# Nanobody mutations at the strand edge of a Cardiobacterium endonuclease domain-containing protein

An arginine projects from a β-strand at the centre of the binding site, offering a positive charge, hydrogen-bond donors and a long stem for packing. It belongs to the target, an endonuclease domain-containing protein from Cardiobacterium. The binder is a 123-residue nanobody (VHH). All structures and outcomes are computed predictions, and none is confirmed by experiment.

Target sequence: MRTRRNEKLQDYAQTLRHNMTDTERCLWQKIRGGQRGNIKFRRQYVIGNYIADFAAPEIHLIIELDGGQHAERQFYDQQRSLFLQSQGYRVLRFWNHDVLQRTDAVLAEILKYCAI

Starting nanobody: QVQLVESGGGLAKPGGSLRLSCVATGTTIRNYFLGWYRQAPGKDRELVAEINNNRNPRYADSVKGRFTISRDDAKNAVYLQMSDLKSEDTAVYYCNIQPGTITFGSPGKGNYWGQGTRVTVSS

Here is the predicted structure of the unmutated complex.
Amino acid sequence: MRTRRNEKLQDYAQTLRHNMTDTERCLWQKIRGGQRGNIKFRRQYVIGNYIADFAAPEIHLIIELDGGQHAERQFYDQQRSLFLQSQGYRVLRFWNHDVLQRTDAVLAEILKYCAI
Amino acid sequence: QVQLVESGGGLAKPGGSLRLSCVATGTTIRNYFLGWYRQAPGKDRELVAEINNNRNPRYADSVKGRFTISRDDAKNAVYLQMSDLKSEDTAVYYCNIQPGTITFGSPGKGNYWGQGTRVTVSS
């Protein structure tokens, strides 16, 4: 069901899908098209009042990319994670530098959840 | 201190049933994802069933339709109803609880395991 707020969030998500970061591009190229366990990932997936960086809704999996931390962002991320968990999603968080510099290890972690 | 105690394992015949129970102490399980894993001799530990904190279950293909995971947050317990047992189900079964958010590079925090309960299925 879409609300007026959800419609605006869907429009914003579409904008984000057109403006991928280098980290998002790196990971997307490796998980798109069902190439990890035939699991379909979506980019900039709208759920509630949040946009998840990547999601595989059929297995309730969300992937979040993070470029850095400070106190304000840490609090927002905690609220976001609590909401996503309340909706039944597992949230995997990766630092951008790990995605770019340790890509195979990141993919191995994601694959653990795609095989079931 | 968090402890998980499994029970309900034992010997069963092919086609039989067992119900595994896992009771947690030292924490409440309400906000955790709960799982049953198994490890057969000479094999890696594998996920059998998982139930999230919104009661949505997931199952390994090898057990779909035969096993049912459930949770009772008031009793601080997770269960695995095993039906139509087969010899390939023989393994040590482990209860697991884990947080719903996992940060790469920080493994194992809030991730707890029981000591296991043995299930043997033989003629």
């Amino acid at each position: 069901m879409r609300t007026r707020r959800n419609e605006k969030l869907q429009d914003y998500a579409q904008t984000l899908r057109h403006n991928m970061t280098d980290t998002e591009r790196c990971l997307w190229q490796k998980i798109r098209g069902g190439q990890r366990g035939n699991i379909k990932f979506r980019r900039q997936y709208v759920i509630g009042n949040y946009i998840a960086d990547f999601a595989a809704p059929e297995i309730h999996l969300i992937i979040e990319l993070d470029g850095g931390q400070h106190a304000e962002r840490q609090f927002y991320d905690q609220q976001r994670s609590l909401f996503l968990q309340s909706q039944g999603y597992r949230v995997l968080r990766f630092w951008n530098h790990d995605v770019l510099q340790r890509t195979d290890a990141v993919l191995a972690e994601i694959l653990k959840y795609c095989a079931i | 201190q968090v402890q998980l105690v499994e029970s309900g394992g034992g010997l069963a015949k092919p086609g039989g049933s067992l119900r595994l129970s896992c009771v947690a102490t030292g924490t409440t399980i309400r906000n955790y994802f709960l799982g049953w894993y198994r490890q057969a001799p000479g094999k890696d530990r594998e996920l059998v069933a998982e139930i999230n904190n919104n009661r949505n279950p997931r199952y390994a293909d090898s057990v779909k339709g035969r096993f049912t995971i459930s949770r009772d947050d008031a009793k601080n317990a997770v269960y695995l109803q095993m039906s139509d047992l087969k010899s390939e189900d023989t393994a040590v079964y482990y209860c697991n609880i884990q947080p719903g958010t996992i940060t790469f590079g920080s493994p194992g925090k809030g991730n707890y395991w029981g000591q296991g309960t043995r299930v043997t299925v033989s003629s």

Numbering is sequential along each chain and follows no antibody scheme. In the starting design, CDR3 residues Gly100, Ile102 and Phe104 pair with the backbone of target Val91 and Arg93, much like an added strand. Binder Phe33, Glu50 and Gln98 surround the central arginine, target Arg90, with Glu50 forming a salt bridge. Every mutation is made in the nanobody, on the running best.

## Trial 1: Asn31Tyr/Asn52Tyr/Thr101Tyr

Tyrosine enters each CDR. Beforehand, Asn31 grazes target Gln85, Asn52 hydrogen-bonds to the target Gly88 backbone, and Thr101 bonds to target Gln85 while resting on Val91 and Arg93. The predicted binding outcome, compared with the starting design, is a loss.

Tyr52 lies against target Gln85 and Ser86, and Tyr101 reaches target Ser81, but the hydrogen bonds from binder positions 52, 53 and 101 disappear. The added packing probably fails to repay those polar contacts, though no single mutation can be blamed.

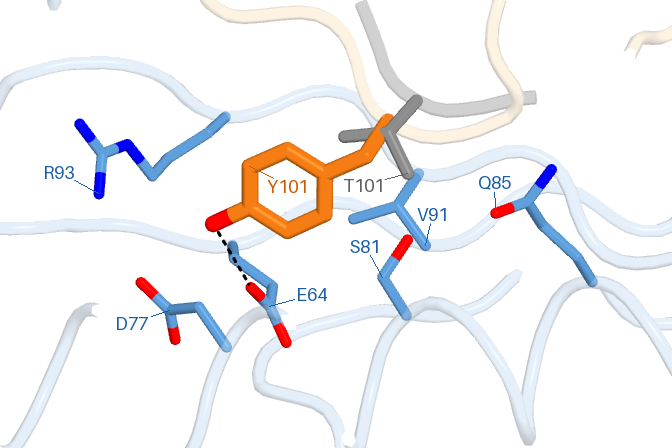
Thr101Tyr, with the old side chain in gray, the new one in orange, and target residues including Ser81, Gln85 and Arg93 in blue. Only one of the repeated predictions is pictured each time, with dashes for its possible hydrogen bonds; the text counts only contacts that most of the models share.

## Trial 2: Pro99Leu/Phe104Leu

In CDR3, Pro99 only brushes target Arg90, whereas Phe104 nestles among target Phe94, Asp98, Arg102, Ala105, Val106 and Glu109. Changing both to leucine greatly weakens predicted binding.

The variant cannot be placed reliably on the target. Losing proline's restraint together with the aromatic ring may unsettle the loop.

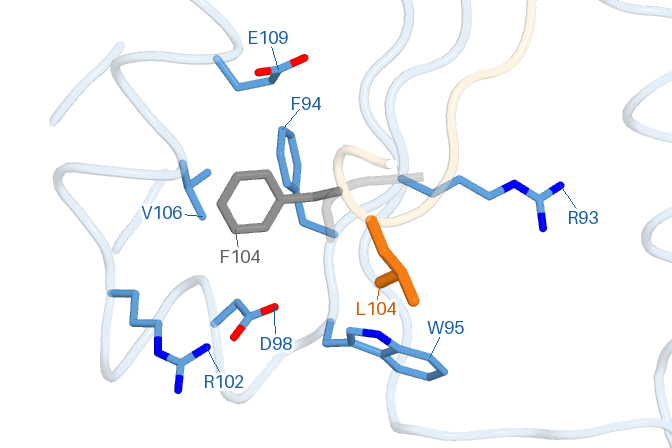
Phe104Leu beside target Phe94, Trp95, Val106 and Glu109.

## Trial 3: Gly100Leu/Phe104Leu

The same replacement of the Phe104 ring now accompanies a leucine at Gly100, the backbone partner of target Val91. Per the model, the pair probably lowers affinity.

Backbone pairing survives, and Leu100 meets target Gln85. Leu104 retains target Phe94, Ala105 and Val106 but no longer reaches Asp98, Arg102 or Glu109, a plausible cost. The milder result hints that Pro99Leu contributes to the loss in trial 2.

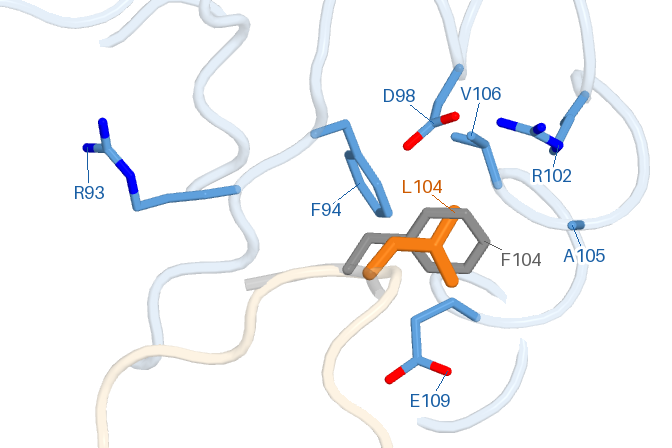
Phe104Leu among target Phe94, Asp98, Arg102, Ala105, Val106 and Glu109.

## Trial 4: Phe33Tyr

This mutation adds a hydroxyl to the CDR1 ring that lies against target Tyr89 and Arg90. Relative to the running best, the computed result is a loss in binding.

Tyr33 keeps that packing and hydrogen-bonds to the backbone of target Gly88, Tyr89 and Arg90, so the contacts do not explain the decline. Burying the hydroxyl may cost more than its bonds return.

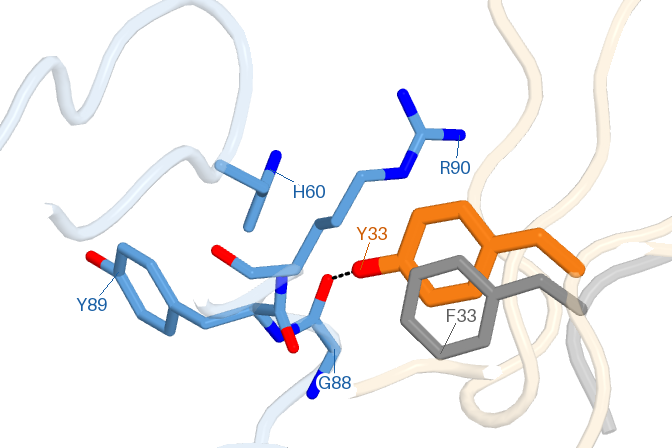
Phe33Tyr beside target His60, Gly88, Tyr89 and Arg90.

## Trial 5: Tyr59Trp/Thr103Val

Both positions are peripheral: Tyr59 in CDR2 skims target Ile116, and Thr103 in CDR3 skims target Arg93 and Trp95. The mutations leave predicted binding essentially unchanged and are not kept.

Trp59 stays marginal, while Val103 settles against target Arg93. Neither seems to bury enough new surface to matter.

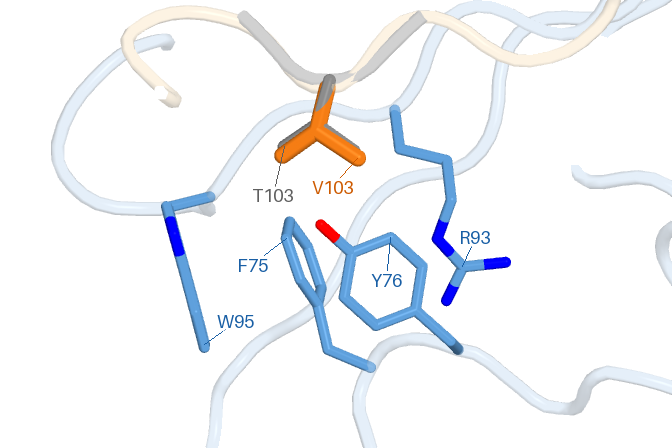
Thr103Val near target Phe75, Tyr76, Arg93 and Trp95.

## Trial 6: Phe104Gly

Glycine removes the ring that covers the target patch around Phe94, Ala105 and Val106. The model indicates that this probably lowers affinity sharply.

No dependable bound arrangement emerges. Because the mutation stands alone, position 104 appears to need a side chain for packing, a less flexible backbone, or both.

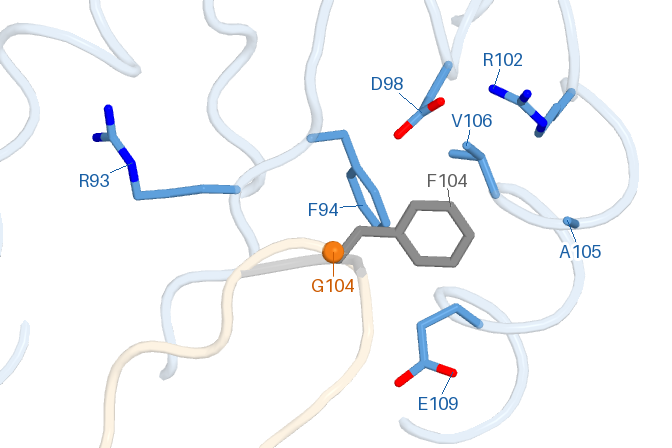
Phe104Gly with target Arg93, Phe94, Ala105 and Val106.

## Trial 7: Gln98Ser

Serine shortens Gln98, which hydrogen-bonds to target Arg90 from the base of CDR3. With the starting design still the point of comparison, the predicted binding outcome is a gain, and this variant becomes the running best.

Ser98 preserves the bond. The binder's Pro99 backbone now also bonds to target Arg90, and binder Asn56 meets target His60. The compact side chain may let the loop settle closer around the arginine.

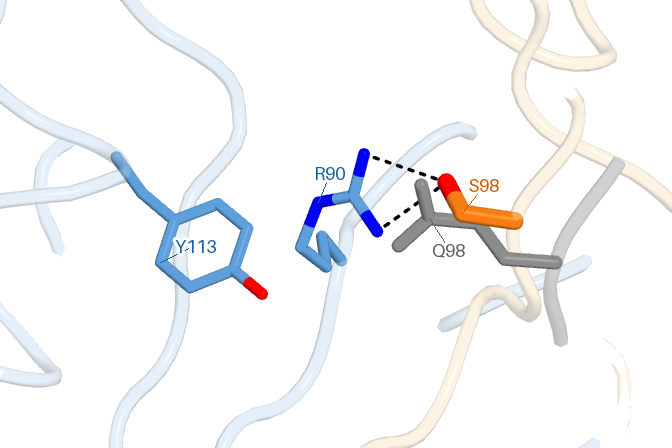
Gln98Ser beside target Arg90 and Tyr113.

## Trial 8: Ser98Asn

Asparagine returns an amide to position 98, replacing the serine that bonds to target Arg90. Ser98Asn severely weakens modelled binding, so serine stays.

Asn98 still bonds to the arginine, although binder Asn56 loses its packing against target His60. That difference hardly explains so large a drop. Nor does size alone, since the longer glutamine is tolerated in the starting design, and bond geometry may matter more.

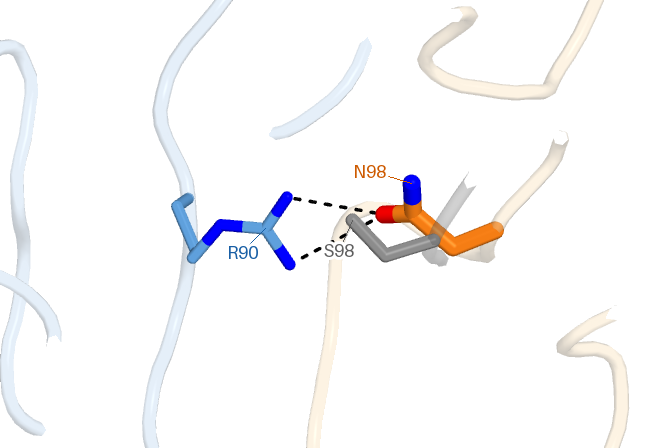
Ser98Asn next to target Arg90.

## Trial 9: Asn54Arg

Arginine replaces Asn54, a CDR2 residue resting on target Gln87. Per the model, Asn54Arg probably does not alter affinity appreciably, and the running best stands.

Arg54 spreads across target Ser86, Gln87 and Gly88 without forming a salt bridge. Broader contact from a flexible side chain apparently adds little here.

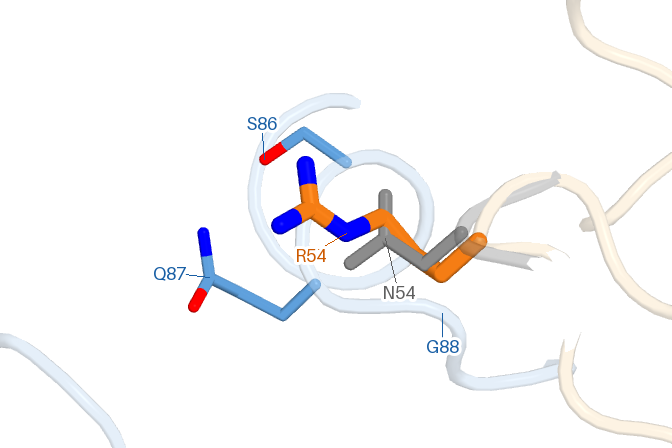
Asn54Arg alongside target Ser86, Gln87 and Gly88.

## Trial 10: Phe33Met

A flexible methionine replaces the ring lying against target Tyr89 and Arg90. Set against the running best, the expected outcome for binding is a loss.

Met33 keeps target Arg90 but exchanges Tyr89 for Gln85. The pose shifts, with binder Asn52 leaving target Gly88 for Gln85 and binder Asn53 losing its hydrogen bond. Together with trial 4, this suggests that a plain phenyl ring fits here best.

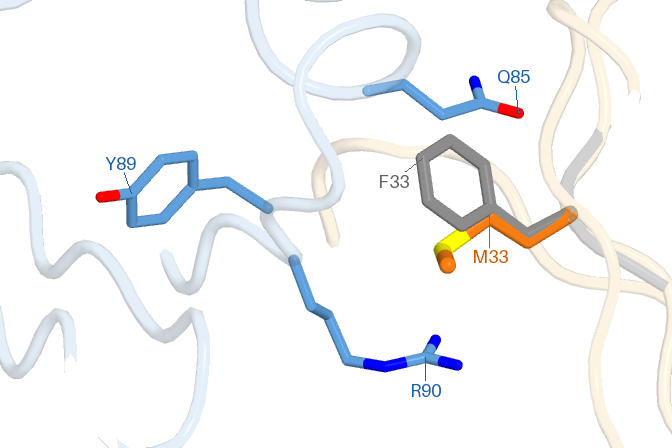
Phe33Met with target Gln85, Tyr89 and Arg90, the old binder laid onto the new pose.

## Trial 11: Phe33Leu/Arg58Gly

Leucine replaces the same ring over target Tyr89 and Arg90. Glycine replaces CDR2 Arg58, which bonds to the target Tyr113 backbone and leans on Ile116. The combination greatly weakens predicted binding.

The nanobody's placement becomes uncertain. Removing support from CDR1 and CDR2 at once is a likely cause, but their shares cannot be separated.

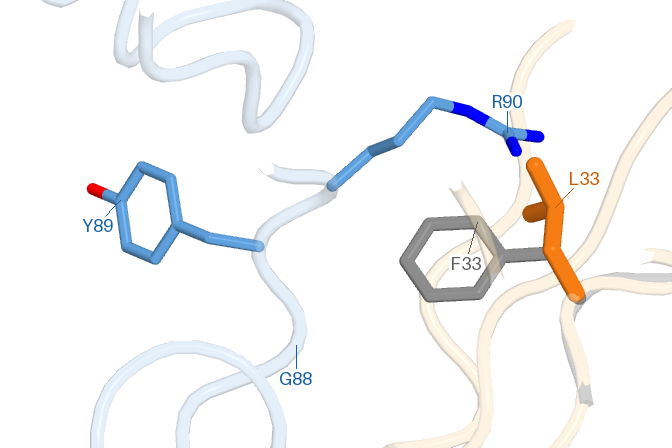
Phe33Leu with target Gly88, Tyr89 and Arg90, the variant laid onto the earlier design's pose.

## Trial 12: Asn56Gly/Thr101Ile/Phe104Gly

Before mutation, Asn56 bonds to target His60, Thr101 bonds to target Gln85, and Phe104 covers the patch around target Phe94. According to the model, the three changes probably lower affinity by a wide margin.

There is no trustworthy complex to inspect. Phe104Gly alone has a similar effect in trial 6 and could account for this one, so little can be inferred about its companions.

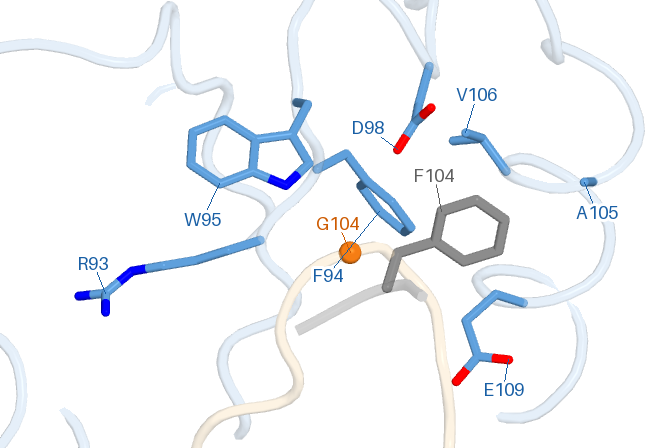
Phe104Gly near target Phe94, Trp95, Ala105 and Val106.

## Trial 13: Asn54Arg/Thr101Ile

Arginine again replaces Asn54 beside target Gln87. Isoleucine replaces Thr101, which bonds to target Gln85 and contacts Val91 and Arg93. The computed binding outcome against the running best is a gain, and both mutations are carried forward.

Ile101 gives up the hydrogen bond and lies against Ser81, Leu82 and Gln85 on a target helix. Arg54 repeats its contacts from trial 9, where it is neutral alone, so Thr101Ile probably drives the gain. Isoleucine keeps threonine's strand-favoring β-branch while offering the helix more nonpolar surface.

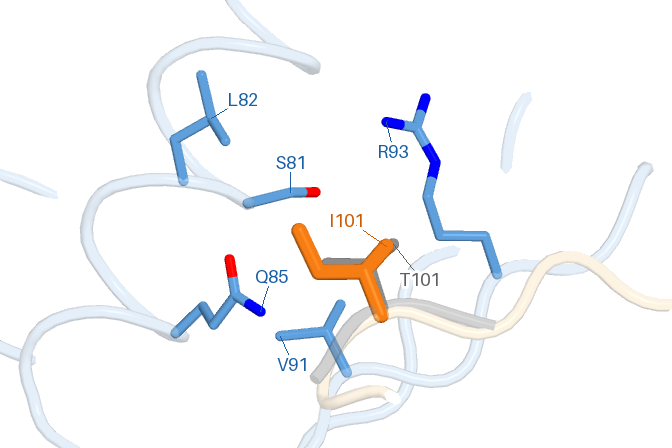
Thr101Ile among target Ser81, Leu82, Gln85, Val91 and Arg93.

## Trial 14: Gly100Thr/Phe104Pro/Pro107Arg

All three mutations fall in CDR3. Gly100 pairs with target Val91, Phe104 pairs with target Arg93 and covers the Phe94 patch, and Pro107 has no persistent partner. Together they strengthen predicted binding, giving a new running best.

Thr100 keeps the pairing and adds a hydrogen bond to target Gln85. Pro104, lacking an amide hydrogen, loses its backbone bond but rests on target Arg93, Phe94 and Trp95. Arg107 bonds to the target Arg93 backbone, lies against Phe94 and forms a salt bridge with Glu109. It seems to inherit part of the phenylalanine's role, which may explain why the ring is dispensable here.

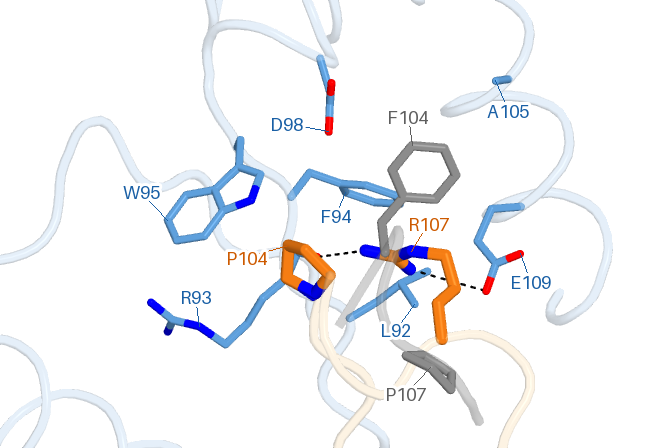
Phe104Pro and Pro107Arg with target Arg93, Phe94, Trp95 and Glu109.

## Trial 15: Thr100Gly/Arg107Pro

With Pro104 retained, this trial reverts Thr100, which bonds to target Gln85, and Arg107, which engages target Arg93, Phe94 and Glu109. Per the model, the reversion probably lowers affinity, and it is discarded.

Gly100 keeps only its backbone pairing, and Pro107 makes no lasting contact. Thr100 and Arg107 thus appear to contribute as a pair, although neither is isolated.

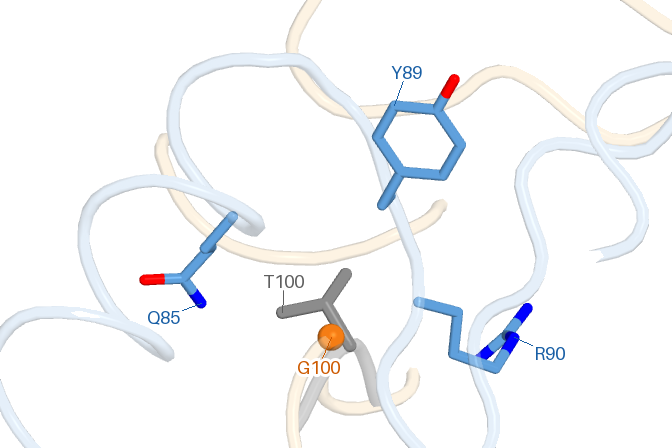
Thr100Gly beside target Gln85, Tyr89 and Arg90.

## Trial 16: Asn31Ser/Arg58Ile

In the running best, Asn31 touches target Gln85, while Arg58 lies along target Ile59 and Ile116 and bonds to the Ala115 backbone. The predicted outcome of substituting serine and isoleucine is a wash, and neither is adopted.

Ser31 bonds to target Gln85 through its backbone. Ile58 preserves the nonpolar contacts without the hydrogen bond, suggesting that packing matters more than charge at this position.

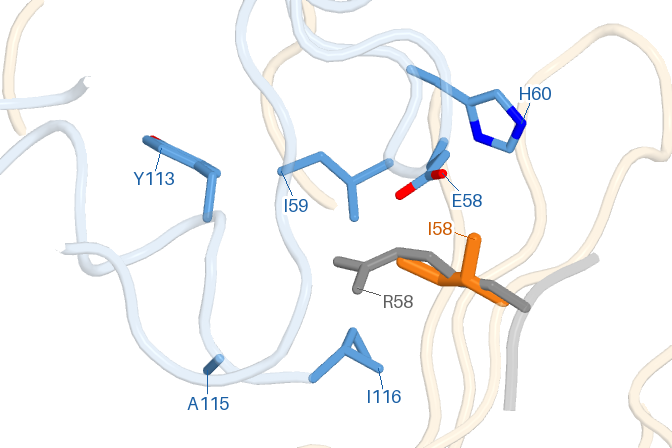
Arg58Ile near target Ile59, His60, Ala115 and Ile116.

## Trial 17: Phe33Leu/Pro99Ser/Ile102Arg

Phe33 contacts target His60 and Gly88 through Arg90, and the Pro99 backbone bonds to that arginine. Ile102 pairs with the target strand while tucking against target Arg90, Leu92 and Tyr113. Mutating all three drastically weakens modelled binding.

No convincing docked structure results. A positive charge at binder position 102 would plausibly suit neither the nonpolar target Leu92 nor the like-charged Arg90, but the other mutations may also contribute.

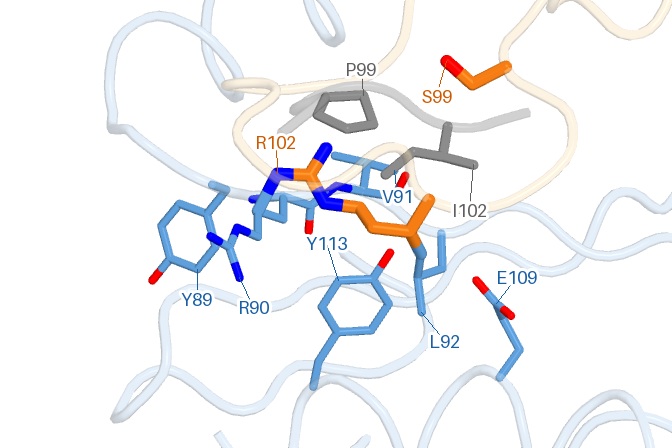
Ile102Arg and Pro99Ser with target Arg90, Val91, Leu92 and Tyr113.

## The best design and what the target favors

The best design overall comes from trial 14 and carries Asn54Arg/Gln98Ser/Gly100Thr/Thr101Ile/Phe104Pro/Pro107Arg. It is predicted to bind far better than the starting nanobody, through a confidently modelled interface.

Final nanobody: QVQLVESGGGLAKPGGSLRLSCVATGTTIRNYFLGWYRQAPGKDRELVAEINNRRNPRYADSVKGRFTISRDDAKNAVYLQMSDLKSEDTAVYYCNISPTIITPGSRGKGNYWGQGTRVTVSS

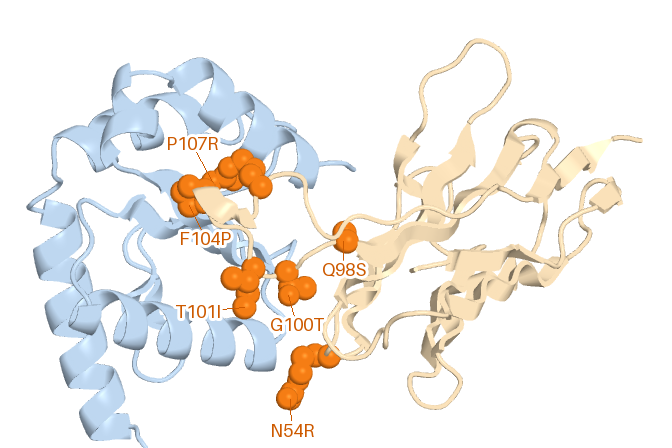
The whole final complex, with the target in pale blue, the binder in pale orange, and side chains that differ from the start as orange spheres.

The predictions favor a CDR3 that pairs with the backbone of target Val91 and Arg93 and packs on either side. Binder position 101 suits a branched, nonpolar residue facing the target helix at Leu82, while Ile102 covers target Leu92 and Tyr113. Around target Arg90, the preferred binder arrangement is phenylalanine at 33, serine at 98 and proline at 99, alongside the Glu50 salt bridge, which no trial tests.

The patch around target Phe94 appears to need cover. Binder Phe104 supplies it, but the predictions prefer Pro104 combined with Thr100 and Arg107, which add polar links to target Gln85 and Glu109. Binder positions 31, 54, 58, 59 and 103 look more permissive, each accepting a substitution with little computed effect.

The predictions disfavor glycine at binder position 104, asparagine at 98, and tyrosine or methionine at 33. Combinations that introduce tyrosines at 52 and 101, strip the side chain from 58, replace Pro99 or put a charge at 102 also fare poorly, though individual blame is uncertain. Added contacts alone do not ensure better predicted binding, and the favored changes all preserve the pairing with the target strand and the enclosure of its Arg90.